# Side-chain choices in a minibinder for subtilisin inhibitor 1

The target is subtilisin inhibitor 1 from Solanoideae, possibly one domain of it: MESEKCQCSQYQQYKYNEKSPKTWPELVGLLGDEAAKVIQAEIPNLQIIQIIHPPWALTQDLRDSRVRILVDRFNRVSMPPSIG

The starting design is a 68-residue minibinder: GPPSPEERREARELARELRFRGEEARAFVDFLLENGGAGLIYEFRKFYRNSRDAEEVRRIFRELLAKQ

Here is the predicted structure of the unmutated complex.
Amino acid sequence: MESEKCQCSQYQQYKYNEKSPKTWPELVGLLGDEAAKVIQAEIPNLQIIQIIHPPWALTQDLRDSRVRILVDRFNRVSMPPSIG
Amino acid sequence: GPPSPEERREARELARELRFRGEEARAFVDFLLENGGAGLIYEFRKFYRNSRDAEEVRRIFRELLAKQ
């Protein structure tokens, strides 16, 4: 299908990459909004940050400039966010 | 709607890959099917691919279960 992904012109144009995945395990337990602020500050150019509440109806796709933050019923990050 | 046979197979395969055992494997499968189905299975599989650490994934699940 796709062997070539977008041409990255800037350092840390984060996209899904099995060799070098970007994740934030340290954000588990923070409020979703707090986690989103940390991620956005780290990657100002990030195109999509989504806070997803239960039930976690997720599409089965990968996006280079997206982070999905799955929060529990208390609005706390339930698993490490990642690019994709 | 109820989980499909395919979703159940995929959830069970993931539980085996992550080395869940016994009742915990069943709890993990039920959790996946009740809380997102195929999409959540895919998200956990992505997380496992990213971390390559089955113990970390199991720990995250246990924390999620404890919050239930």
């Amino acid at each position: 299908m796709e062997s070539e992904k977008c041409q990255c012109s800037q350092y840390q144009q984060y996209k899904y990459n099995e060799k070098s995945p970007k994740t934030w395990p340290e954000l588990v337990g923070l409020l979703g909004d707090e986690a989103a602020k940390v991620i956005q500050a780290e990657i100002p150019n990030l195109q999509i940050i989504q806070i997803i509440h239960p039930p976690w109806a997720l599409t089965q796709d990968l996006r280079d400039s997206r982070v999905r933050i799955l929060v529990d019923r208390f609005n706390r990050v339930s698993m490490p966010p990642s690019i994709g | 709607g109820p989980p499909s046979p395919e979703e159940r197979r995929e959830a069970r395969e993931l539980a085996r890959e992550l080395r869940f055992r016994g009742e915990e494997a069943r709890a993990f499968v039920d959790f996946l099917l009740e809380n997102g189905g195929a999409g959540l299975i895919y998200e956990f599989r992505k997380f496992y691919r990213n971390s390559r650490d089955a113990e970390e994934v199991r720990r995250i699940f246990r924390e999620l279960l404890a919050k239930q």

The site consists mostly of target loops, which carry Trp56, Leu58, Gln60 to Leu62, Ser78 to Gly84, and Thr23, while strands contribute Arg68 and Leu70. The binder lays helix 3 across this surface, with further contacts from helices 2 and 4.

All structures and binding effects here are computed, and none has been checked by experiment. Each variant is compared with the working design, the best one so far, and every replacement is in the binder.

## Helix 3 and the flanking helices

Q: Binder Lys46 rests against target Leu62 and hydrogen-bonds to the Gly84 backbone, but lies near the like charge of Arg68. What does Lys46→Met do?

A: It is expected to hurt, and the binder can no longer be placed reliably. Methionine removes the charge but cannot donate the side-chain hydrogen bond, which probably matters more than any repulsion.

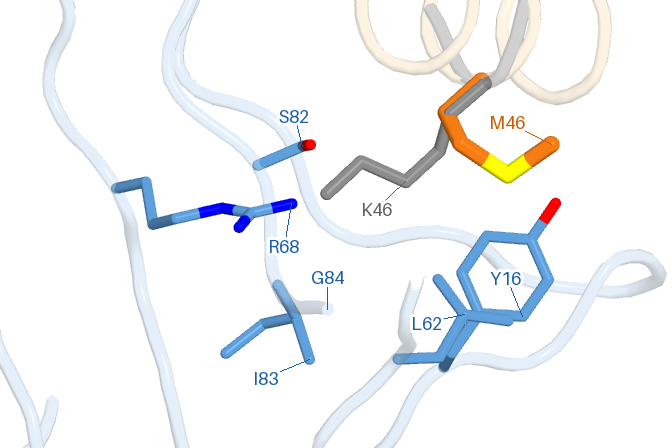
Lys46→Met is laid onto the earlier design's pose, with the old side chain gray, the new one orange, and target residues including Leu62, Arg68 and Gly84 blue. These views use one predicted model apiece and draw its polar contacts as dashes; a bond that most other predictions lack is treated as absent in the text.

Q: Farther along helix 3, Asn50 touches target Pro21 and Thr23. How does Asn50→Leu fare?

A: This replacement is expected to help, and it joins the working design. Leucine contacts target Lys22 and Thr23, whose carbon-rich portions may suit it better than they suit a polar amide.

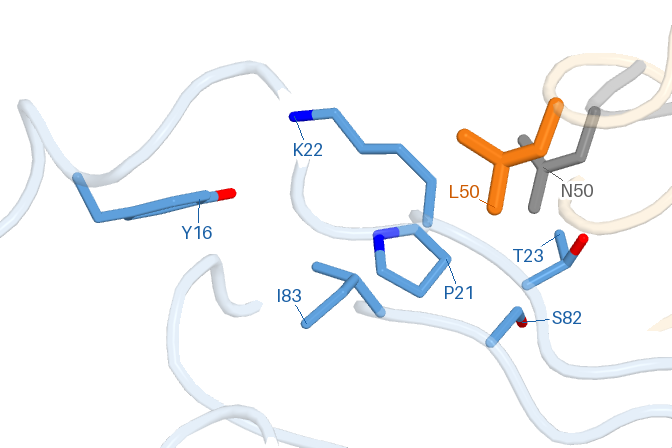
Asn50→Leu is shown with target Pro21, Lys22 and Thr23.

Q: Gly39 in helix 3 only grazes target Leu58 and Gln60. What follows from Gly39→Ala?

A: The added methyl group is expected to hurt badly, leaving no dependable model of the complex. The helix may approach the target too closely here to admit a side chain.

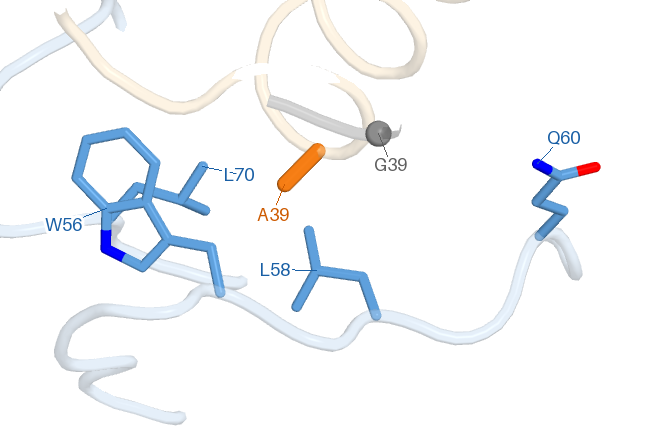
Gly39→Ala appears beside target Trp56, Leu58 and Gln60.

Q: Asn35 in helix 2 lies against target Trp56, and their backbones share a hydrogen bond. What is the effect of Asn35→Arg?

A: Arginine is expected to hurt. Both interactions persist, so the contacts do not explain the decline.

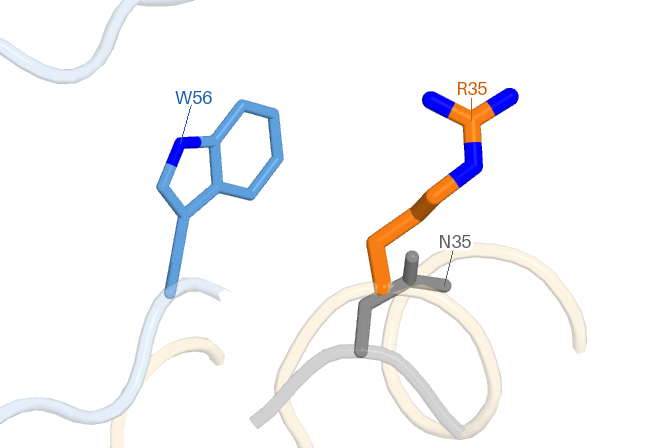
Asn35→Arg is shown next to target Trp56.

Q: Lys67 in helix 4 has no consistent contact with the target. Does Lys67→Asp matter?

A: The charge reversal is expected to hurt. Aspartate makes no consistent contact either, so the cause may be indirect, perhaps its poorer fit to a helix or the altered overall charge.

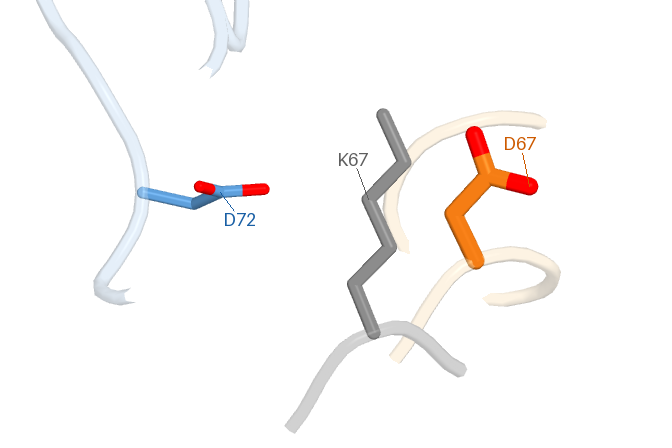
Lys67→Asp is drawn with target Asp72.

Q: Tyr42 in helix 3 sits against target Gln60 and Asp61. What happens with Tyr42→Arg?

A: This is expected to hurt. Arginine hydrogen-bonds to the backbone and side chain of target Gln60 but leaves Asp61. Elsewhere, binder Glu43 gains contact with target Met79, and binder Leu50 with target Pro21. These gains apparently cannot replace the broad surface of an aromatic ring.

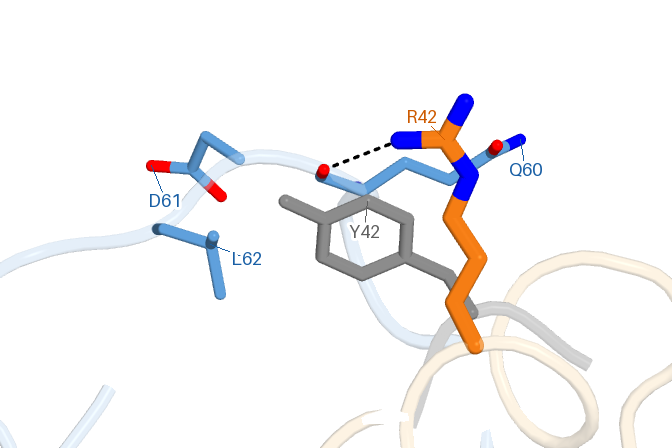
Tyr42→Arg appears with target Gln60, Asp61 and Leu62.

## Around target Trp56

Q: Leu40 in helix 3 makes a nonpolar contact with target Trp56. How does Leu40→Tyr compare?

A: The larger residue is expected to hurt. It keeps target Trp56, reaches Leu70 and Met79, and hydrogen-bonds to the Ser78 backbone. However, binder Asn35 loses its backbone hydrogen bond to target Trp56, suggesting that the ring fits only by shifting its neighbors.

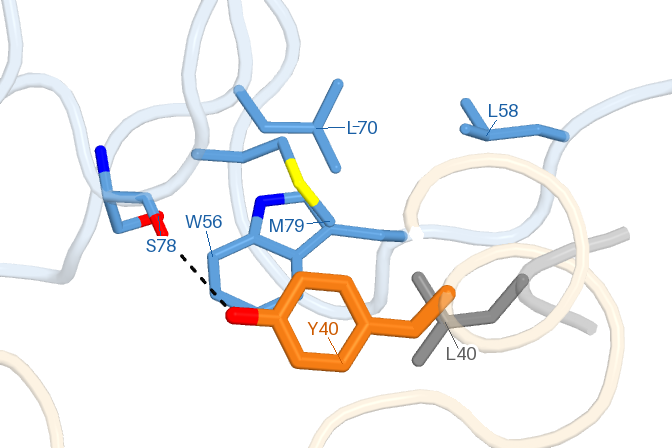
Leu40→Tyr is shown among target Trp56, Leu70, Ser78 and Met79.

Q: Gly36, in the loop between binder helices 2 and 3, brushes target Trp56. What does Gly36→Ile bring?

A: It is expected to hurt severely, and the binder's placement becomes uncertain. Glycine allows backbone angles that a branched residue resists, so isoleucine may distort the turn or crowd the target.

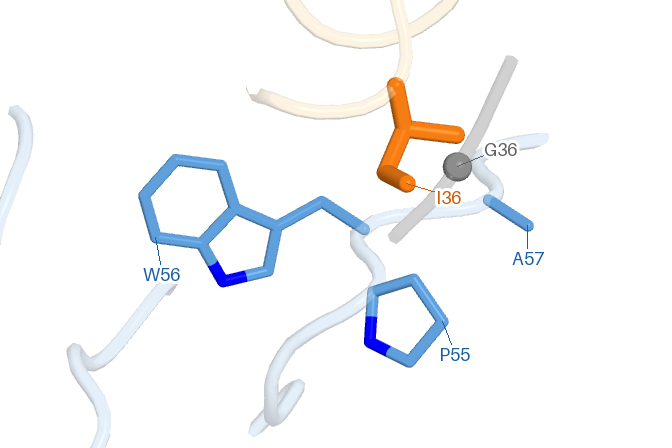
Gly36→Ile is drawn beside target Pro55, Trp56 and Ala57.

Q: Binder Leu40 still lies against target Trp56 in the working design. What about Leu40→His?

A: Histidine is expected to hurt greatly, with no trustworthy bound arrangement emerging. Taken with tyrosine, this suggests that the position prefers an aliphatic side chain to a rigid ring bearing polar atoms.

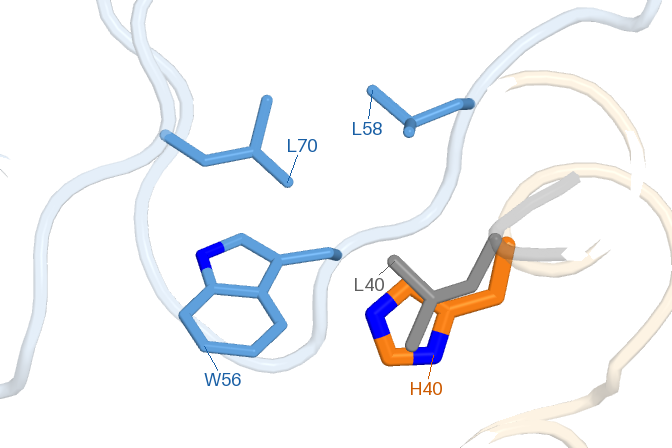
Leu40→His is laid onto the earlier design's pose near target Trp56, Leu58 and Leu70.

## The contact face of helix 3

Q: Binder Phe47 touches target Thr23, Met79 and Pro80. How does Phe47→Trp turn out?

A: The bigger ring is expected to hurt. It retains target Thr23 and Pro80 but loses Met79, while binder Lys46 trades its hydrogen bond to the target's Gly84 backbone for one to Ser82. Binder Glu43 and Leu50 pick up target Met79 and Pro21, respectively, so the extra bulk may reseat the helix less favorably.

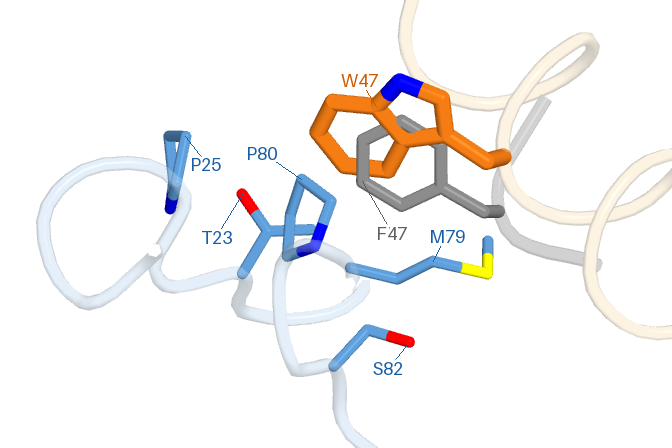
Phe47→Trp appears with target Thr23, Met79 and Pro80.

Q: Binder Glu43 touches target Leu58 and forms a salt bridge with Arg68. What does Glu43→Gln change?

A: The neutral amide is expected to hurt a great deal. Glutamine contacts target Leu58, Leu70 and Met79, and binder Lys46 gains a hydrogen bond to target Ser82, but the salt bridge is gone. Because the two side chains are so similar in shape, the missing charge is the likely cause.

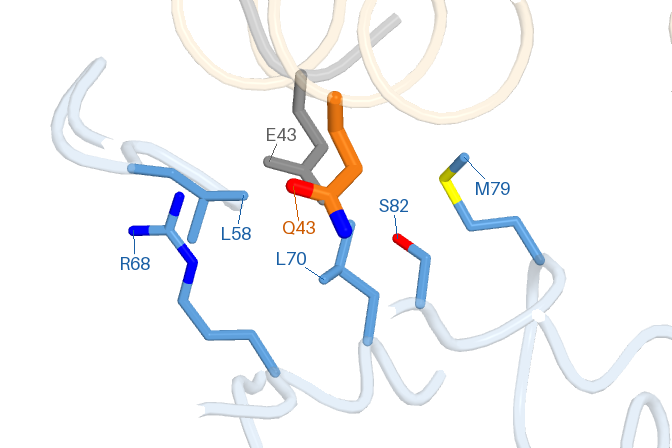
Glu43→Gln is shown with target Leu58, Arg68, Leu70 and Met79.

Q: Binder Leu50 rests on target Lys22 and Thr23. What comes of Leu50→Phe?

A: This variant is expected to hurt. The ring contacts target Tyr16, Pro21 and Ser82 instead, and binder Phe47 also loses target Thr23. Phenylalanine seems too large for the spot that leucine occupies.

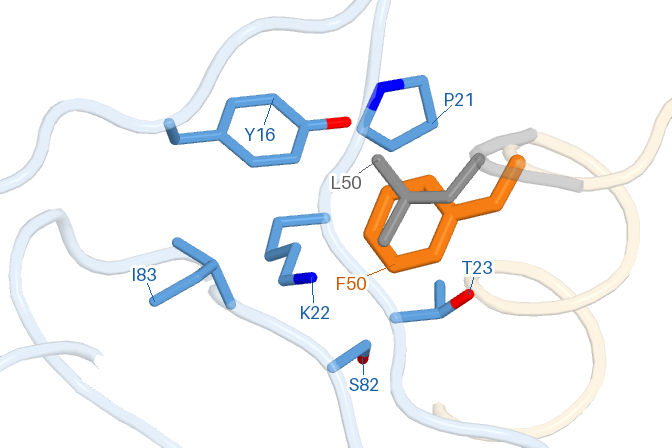
Leu50→Phe is drawn among target Tyr16, Pro21, Lys22, Thr23 and Ser82.

Q: Binder Tyr42 lies along target Gln60 and Asp61. What is the result of Tyr42→Phe?

A: Removing the hydroxyl is expected to help greatly, and Phe42 enters the working design. The ring keeps its partners and adds target Leu62, probably because a wholly nonpolar ring settles more easily beside leucine. Binder Lys46 also gains a hydrogen bond to target Ser82, though that bond appears in poorer variants too.

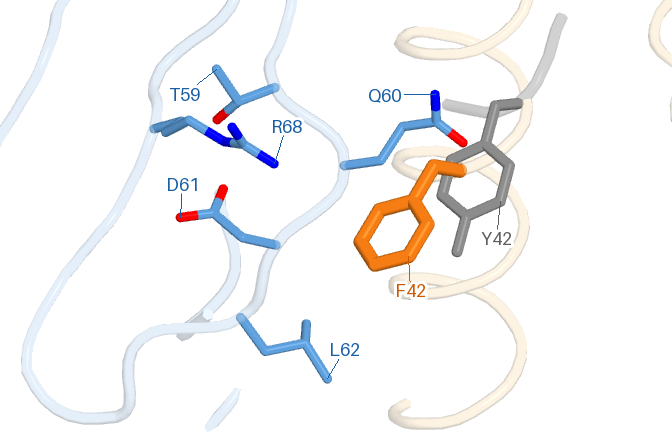
Tyr42→Phe appears beside target Gln60, Asp61 and Leu62.

Q: Binder Phe47 still spans target Thr23, Met79 and Pro80. How does Phe47→Asn fare?

A: Asparagine is expected to hurt. It touches target Met79 and hydrogen-bonds to the Pro80 backbone, but gives up the ring's packing with Thr23 and Pro80. Binder Lys46 also loses its packing against target Gly84. The polar bond appears to be a poor exchange for nonpolar coverage.

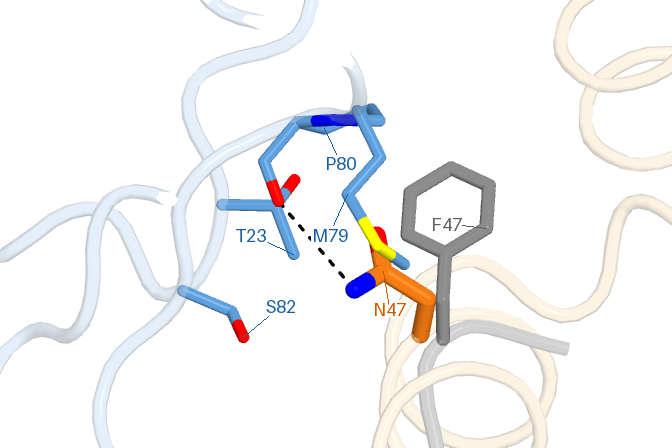
Phe47→Asn is shown with target Thr23, Met79 and Pro80.

## Helix 4 and the rim of the interface

Q: Arg52, in the binder loop before helix 4, has no lasting target contact. What does Arg52→Lys do?

A: It is expected to make little difference, and the working design keeps arginine. Lysine has no regular partner either and preserves the charge, which plausibly explains the tie.

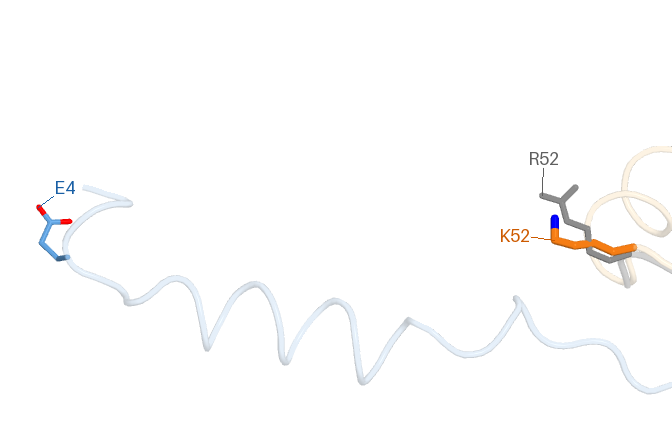
Arg52→Lys is drawn with target Glu4.

Q: Glu56 in helix 4 makes only glancing contact with target Pro25. What follows from Glu56→Lys?

A: Reversing this charge is expected to hurt. The marginal contact remains and offers no explanation, although lysine might upset the charge balance among nearby binder arginines.

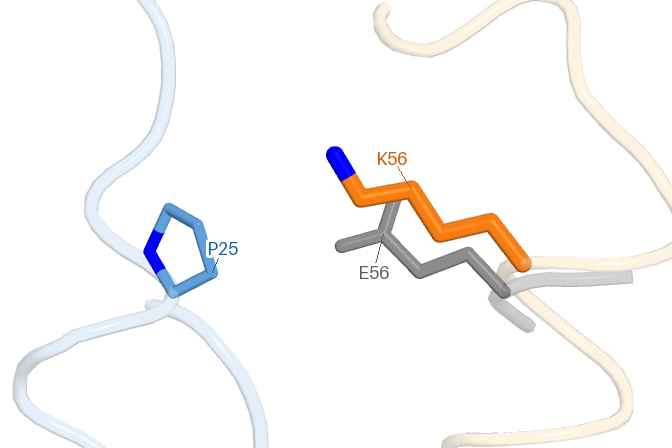
Glu56→Lys appears near target Pro25.

Q: Leu64 in helix 4 touches target Ser78. How does Leu64→Met compare?

A: Methionine is expected to help and is carried into the working design. It keeps target Ser78 and adds Trp56 and Met79. Its longer, flexible chain likely reaches nonpolar surface that branched leucine cannot.

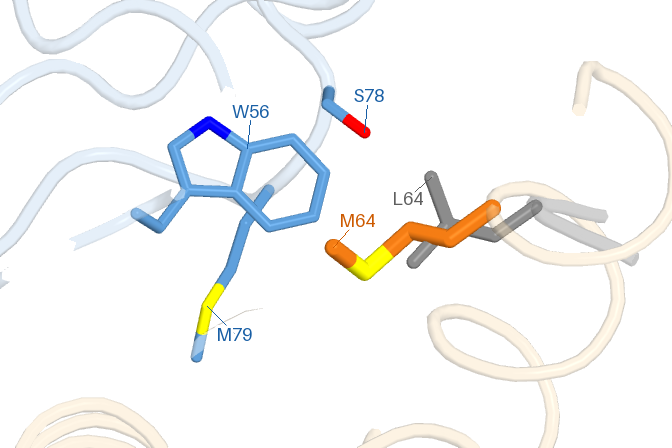
Leu64→Met is shown with target Trp56, Ser78 and Met79.

Q: Arg45 in helix 3 makes no sustained contact with the target. What is the effect of Arg45→Lys?

A: The replacement is expected neither to help nor to hurt appreciably, so arginine stays. Lysine also lacks a steady partner, and either positive side chain seems to serve.

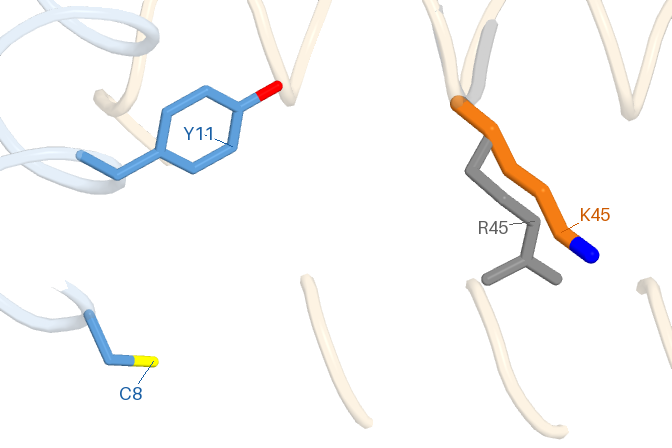
Arg45→Lys is drawn with target Cys8 and Tyr11.

## The whole interface

The best design of the series carries Tyr42→Phe/Asn50→Leu/Leu64→Met: GPPSPEERREARELARELRFRGEEARAFVDFLLENGGAGLIFEFRKFYRLSRDAEEVRRIFREMLAKQ

Together these replacements are expected to help greatly relative to the starting design, and the interface is modeled with confidence.

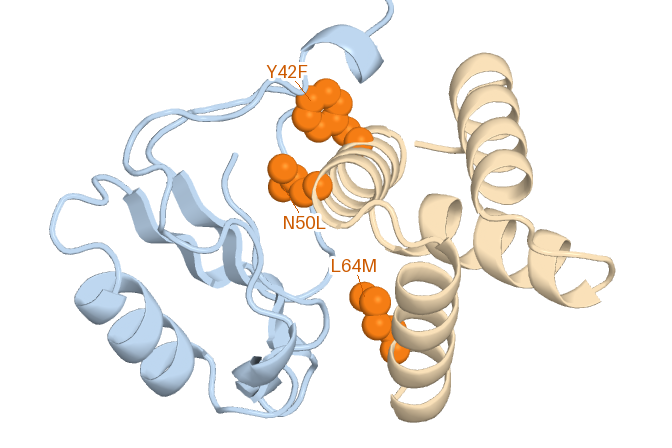
The final complex shows the target in pale blue and the binder in pale orange, with the side chains that differ from the start as orange spheres.

The predictions favor a binder that combines well-fitted nonpolar side chains with specific polar anchors. The anchors are a negative charge at binder position 43, paired with target Arg68, and a lysine at 46 that hydrogen-bonds to target Ser82 and the Gly84 backbone. The backbone bond from binder Asn35 to target Trp56 also appears worth preserving.

Around these, the models prefer phenylalanine at binder position 42, against target Gln60 to Leu62, and at 47, against target Thr23, Met79 and Pro80. Leucine suits position 40 beside target Trp56 and position 50 beside target Thr23, while methionine at 64 spans target Trp56, Ser78 and Met79.

The predictions argue against enlarging binder Gly36 or Gly39, neutralizing Glu43 or Lys46, putting bulkier rings at 40, 47 or 50, and trading the rings at 42 or 47 for hydrogen bonds. At the rim, swaps that preserve charge at 45 and 52 look harmless, whereas reversals at 56 and 67 are disfavored. Extra contacts alone are a poor guide, since several variants gain them, lose an existing interaction, and are expected to bind less well.